# Reshaping an antibody Fv against a Cytophagales plasmid stabilization system protein

The target is a plasmid stabilization system protein from Cytophagales: MAKIKWTNIALDDLRAVYDFVAQDSPKYADRLMDKIVERVDALEEHPQIGRKVPEFDNENIRELIEGNYRIIYRIEPDENIGISRIHHSARILRGL

The starting Fv, with heavy (HC) and light (LC) chains each numbered sequentially: VH: QITLKESGPTLVKPTQTLTLTCTFSGFSTKSSSLTISWIRQPPGKALEWLASISFFGAETYNPSLKSRLTVTKDTSKNQVVLTMTNMDPVDTATYYCARLYGGALDYWGQGTLVTVSS VL: DIQMTQSPSSLSTSVGDRVTITCRASQDIDDDLAWYQQKPGKAPKLLIYDADSLESGVASRFSGSGSGTDFTFTISSLQPEDVATYFCQQYEKYPFTFGQGTKLEIK

Modelled complex:
């Protein structure tokens, strides 16, 4: 099974999303975090379940969709998983 | 089995800083969410939520106490630490840590009574 | 802050009786309400979440209802082990706030 590593940038993204949503609904913010983590946990057994990110021509950079958020991850050479970004779908993805 | 336990001093003098540690165990490495909250209960009075911290470092604080509170985590030790400055006798209470899940507090530590007196 | 007003503050009744406790929020909290049981010297125990959902492992004699500002907690048939203080808690908005509790005793 692949090991999952959250990059510092992805953790910062999660924190920003949580803070924004929790201003309106702490309950919904908590539930959104649960769903994002559940989607990420599935990558341990199924690293390639996400689709390739259209912005990058690289089959090792993939995404899962949860609500309005893109979970951008990278399959590393050792086949472990790096969570790179949590990105709002309406924004332009500039970098990893 | 998820467990939480509070540790720290039981007697604190006015103006001192209280530091409490919540040690938790039994959480799966695949845990979908882990947010630890601190709650206190003065003797015979209502529970008061103090602060929470998530696994990704989001901190929330009760605005009435925010200037006095700091919550931090040490993931390597499965610990969350609450620091509360400038303690006063009115802060005498049982202090709990609990897991916040979906907004509700589903697992609680046993609590630790902190008495603030000269 | 959302204030939670709980009534009655205490209640003394008999084994087998139906017990009803109410909780009123100072503003609409949808169904973002939990009920807790606290026995003397013990931590609170979650009984009901989302106003009417029974927490796993909790006896079916406990129930909750309501939405918006008015909420009801019910014990259908009081048992001796139900002697405790009961609290509501809202989690619609920070800071999370609790009712002052209802102390339940047996006559």
């Amino acid at each position: 099974m692949a090991k999952i590593k959250w990059t510092n940038i992805a953790l910062d993204d999660l924190r920003a999303v949580y803070d924004f949503v929790a201003q309106d609904s702490p309950k919904y913010a908590d539930r959104l975090m649960d769903k994002i983590v559940e989607r990420v946990d599935a990558l341990e057994e199924h690293p390639q379940i996400g689709r390739k990110v259209p912005e990058f021509d690289n089959e090792n950079i993939r995404e899962l969709i949860e609500g309005n958020y893109r979970i951008i991850y990278r399959i590393e050479p050792d086949e472990n998983i790096g969570i790179s970004r949590i990105h709002h779908s309406a924004r332009i993805l500039r970098g990893l | 089995q998820i467990t939480l336990k509070e540790s720290g001093p039981t007697l604190v003098k006015p103006t001192q800083t209280l530091t409490l540690t919540c040690t938790f165990s039994g959480f799966s490495t695949k845990s979908s969410s882990l947010t630890i909250s601190w709650i206190r209960q003065p003797p015979g009075k209502a529970l008061e939520w103090l602060a929470s911290i998530s696994f990704f470092g989001a901190e929330t604080y009760n605005p009435s106490l925010k200037s006095r509170l700091t919550v931090t985590k040490d993931t390597s030790k499965n610990q969350v630490v609450l620091t509360m400055t400038n303690m006063d006798p009115v802060d005498t209470a049982t202090y709990y840590c609990a897991r916040l899940y979906g907004g509700a507090l589903d697992y609680w530590g046993q609590g630790t009574l902190v008495t603030v007196s000269s | 802050d959302i204030q939670m007003t709980q009534s009655p503050s205490s209640l003394s009744t008999s084994v087998g009786d139906r017990v009803t406790i109410t909780c009123r929020a100072s503003q609409d909290i949808d169904d973002d309400l939990a009920w807790y049981q606290q026995k003397p010297g013990k931590a609170p125990k979650l009984l009901i979440y989302d106003a009417d959902s029974l927490e796993s492992g909790v006896a079916s004699r406990f129930s909750g209802s309501g939405s918006g500002t008015d909420f009801t907690f019910t014990i259908s048939s009081l048992q001796p082990e139900d002697v405790a203080t009961y609290f509501c808690q809202q989690y619609e908005k920070y800071p999370f706030t609790f009712g002052q509790g209802t102390k339940l005793e047996i006559k």

Every structure and binding outcome here comes from computation rather than experiment.

## The light-chain loops and CDR-H3

Round 1 is LC p.Tyr94Met in CDR-L3. Judged against the current lead, which is the starting Fv, it makes no real difference to predicted binding, and the lead stays. A flexible thioether replaces an aromatic ring and its hydroxyl, but neither design has a reliable pose from which to read contacts.

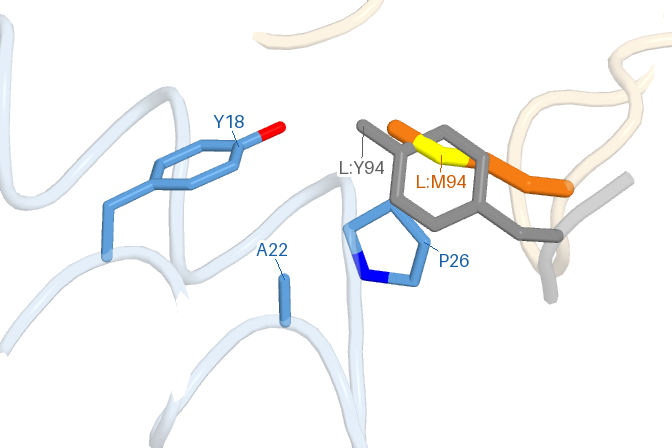
LC p.Tyr94Met with target Tyr18, Ala22 and Pro26, showing the old side chain in gray, the new one in orange and the target in blue. These views use one predicted model apiece and draw its polar contacts as dashes; only those that persist from model to model count as bonds in the text.

Round 2 introduces LC p.Asp32Trp into CDR-L1, which lowers predicted affinity, so the swap is dropped. It removes a negative charge and adds a bulky ring. Either could matter, and the docking is too uncertain to say which.

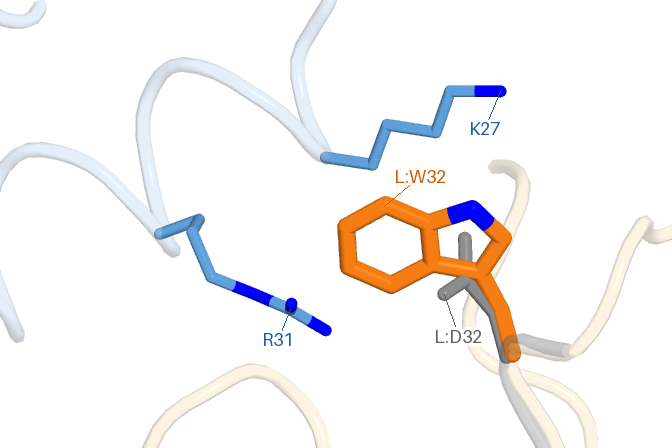
LC p.Asp32Trp with target Lys27 and Arg31, the old binder overlaid on the new pose.

Round 3 pairs HC p.Gly103Asn in CDR-H3 with LC p.Asp32Gln, giving a weaker predicted binder than the current lead. Both rounds that remove LC Asp32 lose ground, which suggests its charge is useful. However, the glycine swap could also be responsible here, and no dependable pose separates the two.

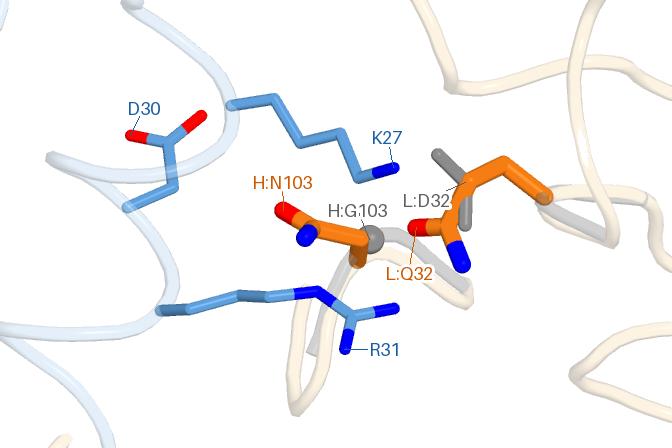
LC p.Asp32Gln and HC p.Gly103Asn with target Lys27, Asp30 and Arg31, the old binder overlaid on the new pose.

Round 4, HC p.Gly102Ala, is expected to bind more loosely than the current lead and is discarded. An added methyl group takes up room and restricts the backbone, but there are no trustworthy contacts to explain the loss.

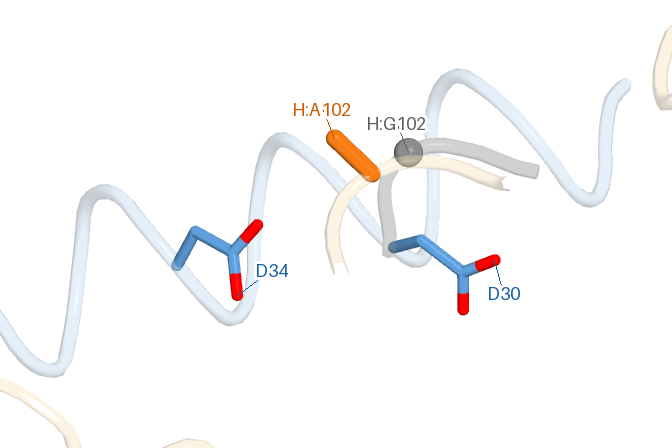
HC p.Gly102Ala with target Asp30 and Asp34.

## Around CDR-H2 and its neighboring loops

Round 5 is HC p.Phe55Ile in CDR-H2. Compared with the current lead, it diminishes modelled binding. Isoleucine is still hydrophobic, but smaller and branched, so greasiness alone may not be enough. The binding geometry remains unresolved.

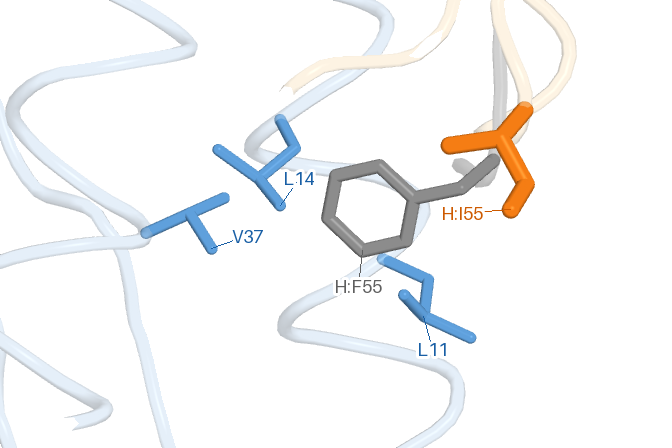
HC p.Phe55Ile with target Leu11, Leu14 and Val37.

Round 6 introduces HC p.Ser33Ile in CDR-H1 and LC p.Phe96Asp in CDR-L3, leaving predicted affinity about where it was. Neither is kept. One site becomes hydrophobic and the other charged, and without a settled pose we cannot tell two harmless swaps from two that cancel.

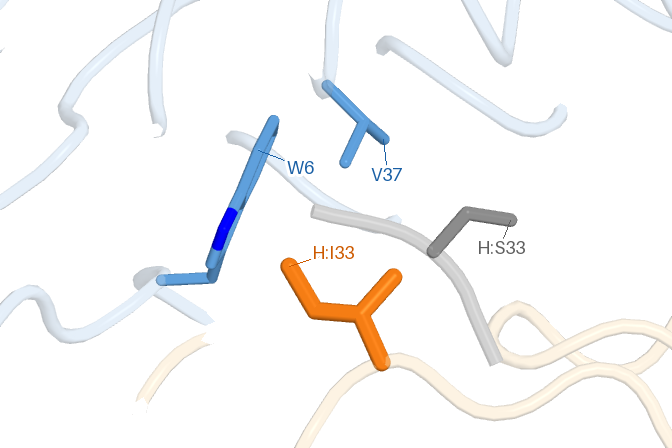
HC p.Ser33Ile with target Trp6 and Val37, the old binder overlaid on the new pose.

In round 7, the binder with HC p.Phe55Tyr is predicted to be weaker than the current lead. This time the ring stays and gains a hydroxyl. Phenylalanine thus beats both a smaller and a more polar replacement, although the uncertain placement hides why.

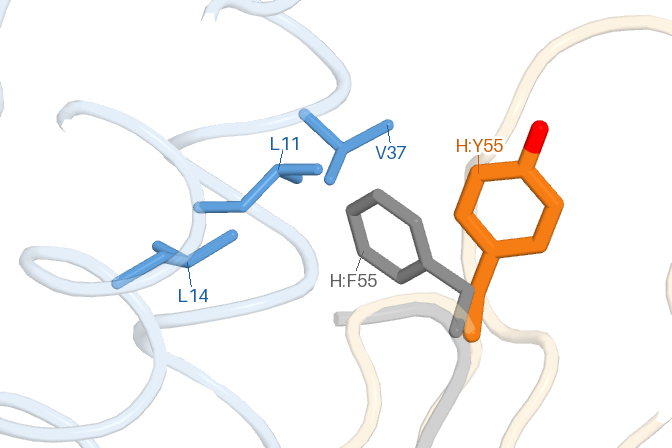
HC p.Phe55Tyr with target Leu11, Leu14 and Val37.

Round 8 combines HC p.Ser31Leu in CDR-H1 with HC p.Phe56Trp in CDR-H2, and the expected result is looser binding. Both swaps add bulk, so crowding is conceivable, but neither is tested alone and the model offers no firm contacts.

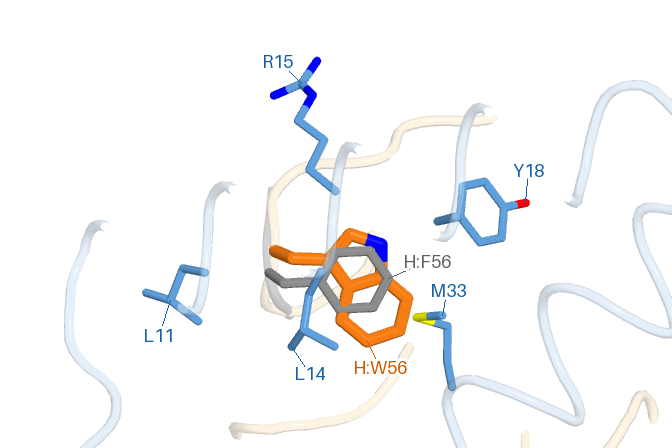
HC p.Phe56Trp with target Leu11, Leu14, Arg15, Tyr18 and Met33.

Round 9 makes HC p.Phe56Leu and, in CDR-H3, HC p.Tyr101Gly. Against the current lead, the pair leaves computed binding essentially unchanged. Perhaps neither ring is indispensable at this stage, though the pose is again unreliable. The starting Fv remains the lead.

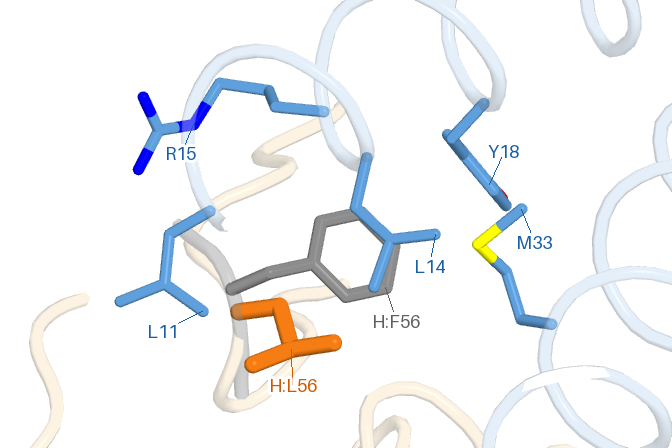
HC p.Phe56Leu with target Leu11, Leu14, Arg15, Tyr18 and Met33.

## CDR-H3 and CDR-H1 along the target helices

Round 10 introduces HC p.Tyr101Arg, which raises predicted affinity and becomes the current lead. The tyrosine could not be placed with confidence, whereas the arginine sits at the edge of target Asp30 and Asp34. It only grazes them, so a plausible explanation is general attraction between a positive side chain and an acidic patch, rather than a fixed salt bridge.

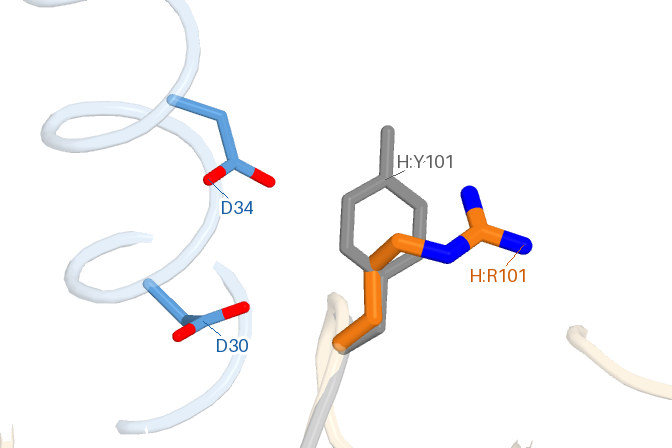
HC p.Tyr101Arg with target Asp30 and Asp34.

In round 11, the binder with HC p.Ser32Leu in CDR-H1 is predicted to be far stronger than the current lead, and the swap is carried forward. Serine merely brushes target Val37 and Asp41. Leucine instead nestles against target Trp6, on a strand, and Leu11, on a helix. It probably helps by covering nonpolar surface that a small polar side chain leaves open.

The neighbors shift too. HC Ser33 gains packing against target Met33, while HC Phe55 loses its contacts with target Leu11, Leu14 and Val37. The large gain may therefore reflect a reseating of this part of the interface as well as the leucine's own contacts.

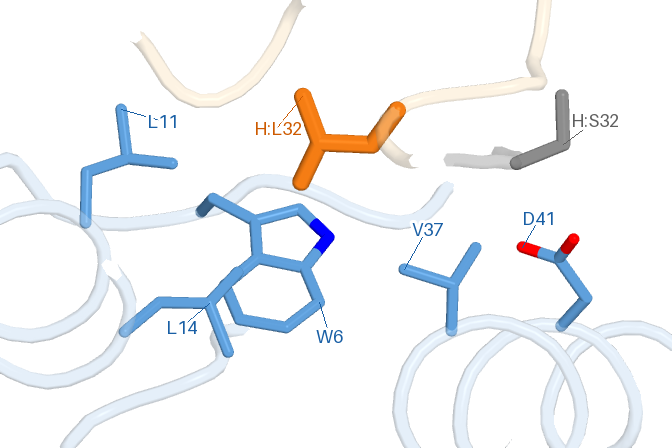
HC p.Ser32Leu with target Trp6, Leu11, Leu14, Val37 and Asp41.

Round 12 pairs HC p.Ser33Thr with LC p.Glu92Lys in CDR-L3. The expected result is tighter binding, and both join the current lead. Like serine, HC Thr33 rests against target Met33 and Val37 and hydrogen-bonds to Asp34, though it no longer packs against that aspartate. LC residue 92 only skims target Asp24, Ser25 and Pro26, before and after.

Threonine's methyl may suit the nonpolar neighbors, and lysine may relieve repulsion from target Asp24. The contacts change too little to decide, so the credit belongs to the pair.

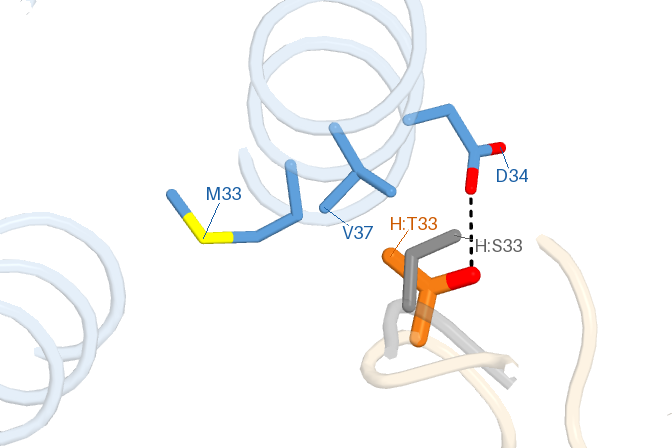
HC p.Ser33Thr with target Met33, Asp34 and Val37.

Round 13 is HC p.Gly102Arg. Judged against the current lead, it brings no clear change in predicted binding and is not kept. The backbone hydrogen bond to target Asp30 survives, and arginine adds packing against Asp30 and Arg31 plus a salt bridge to Asp34.

It also puts a positive charge beside target Arg31, which may offset those gains. Given the alanine result in round 4, giving up glycine's flexibility may carry a cost too. Extra contacts do not automatically make a better design.

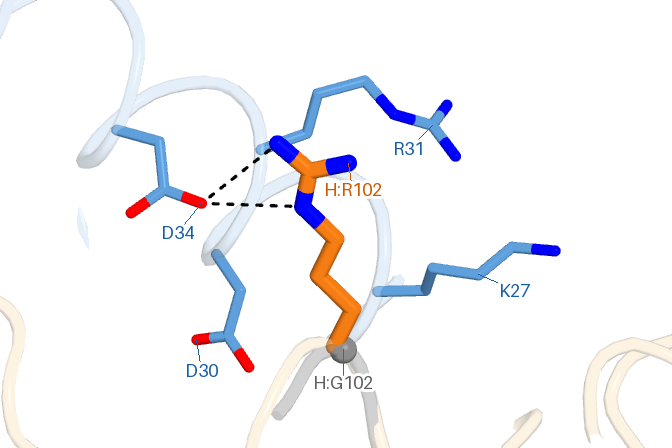
HC p.Gly102Arg with target Lys27, Asp30, Arg31 and Asp34.

## CDR-L3 at target Pro26

Round 14 introduces LC p.Tyr94Phe, which keeps predicted affinity about level, so tyrosine stays. The hydrogen bond to target Tyr18 disappears with the hydroxyl, while the ring still lies against Pro26. That bond apparently adds little, perhaps because water can satisfy the same groups.

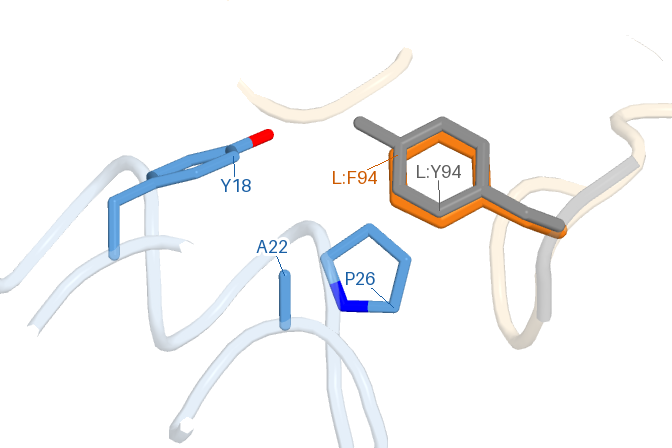
LC p.Tyr94Phe with target Tyr18, Ala22 and Pro26.

In round 15, the binder with LC p.Phe96Ile is computed to be weaker than the current lead and is set aside. Phenylalanine leans on target Pro26, whereas isoleucine holds no lasting contact with the target. Aromatic faces pair well with proline rings, and the shorter side chain probably cannot reach. The tie in round 6 also removed this ring, but alongside another swap and before there was a settled pose.

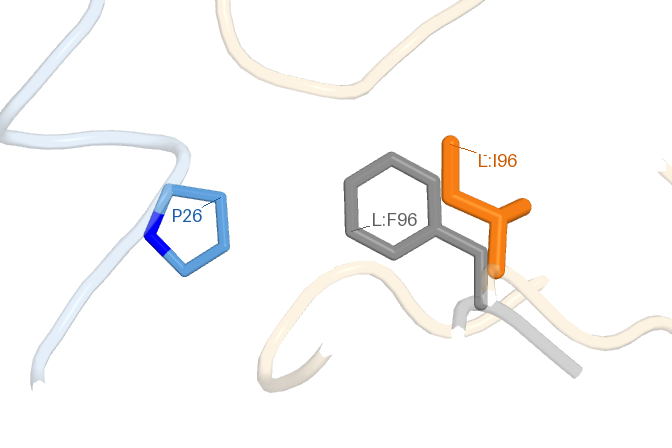
LC p.Phe96Ile with target Pro26.

## The whole interface

The best design overall carries HC p.Ser32Leu, HC p.Ser33Thr, HC p.Tyr101Arg and LC p.Glu92Lys: VH: QITLKESGPTLVKPTQTLTLTCTFSGFSTKSLTLTISWIRQPPGKALEWLASISFFGAETYNPSLKSRLTVTKDTSKNQVVLTMTNMDPVDTATYYCARLRGGALDYWGQGTLVTVSS VL: DIQMTQSPSSLSTSVGDRVTITCRASQDIDDDLAWYQQKPGKAPKLLIYDADSLESGVASRFSGSGSGTDFTFTISSLQPEDVATYFCQQYKKYPFTFGQGTKLEIK

It is predicted to bind far better than the starting Fv, and its interface is modelled with confidence.

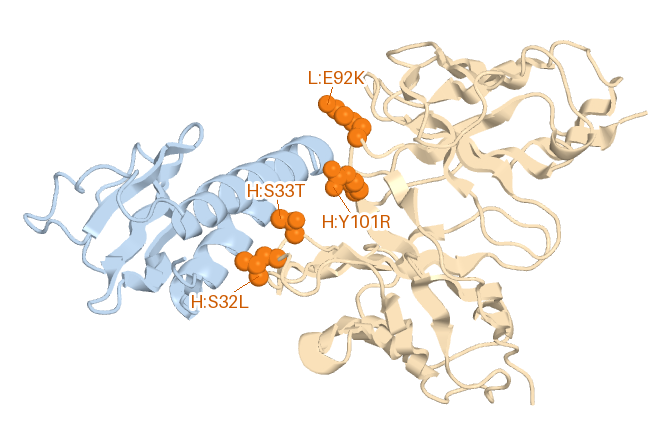
The final complex, with the target in pale blue, the binder in pale orange and side chains that differ from the start as orange spheres.

On the target's nonpolar surface, the predictions favor hydrophobic heavy-chain residues. HC Leu32 against target Trp6 and Leu11 has the clearest support. HC Thr33 combines packing on target Met33 and Val37 with a hydrogen bond to Asp34. HC Phe56 covers target Leu14, Arg15, Tyr18 and Met33, with a backbone hydrogen bond to Arg15, and HC Ala58 also meets Tyr18.

On the charged surface, they favor complementary charges. HC Arg101 lies near target Asp30 and Asp34, and HC Gly102 bonds to Asp30 through its backbone. LC Asp31, Asp32 and Asp50 all form salt bridges with target Lys27, and LC Asp50 also pairs with target Arg31. Aromatic residues complete the site, with LC Tyr91 against target Lys27 and LC Tyr94 and Phe96 against target Pro26. The hydroxyl at LC 94 appears optional.

The predictions argue against isoleucine at LC 96 and show no benefit from arginine at HC 102. More tentatively, because those rounds lack a reliable pose, they also discourage giving up the acid at LC 32, putting alanine at HC 102, or replacing HC Phe55 with isoleucine or tyrosine.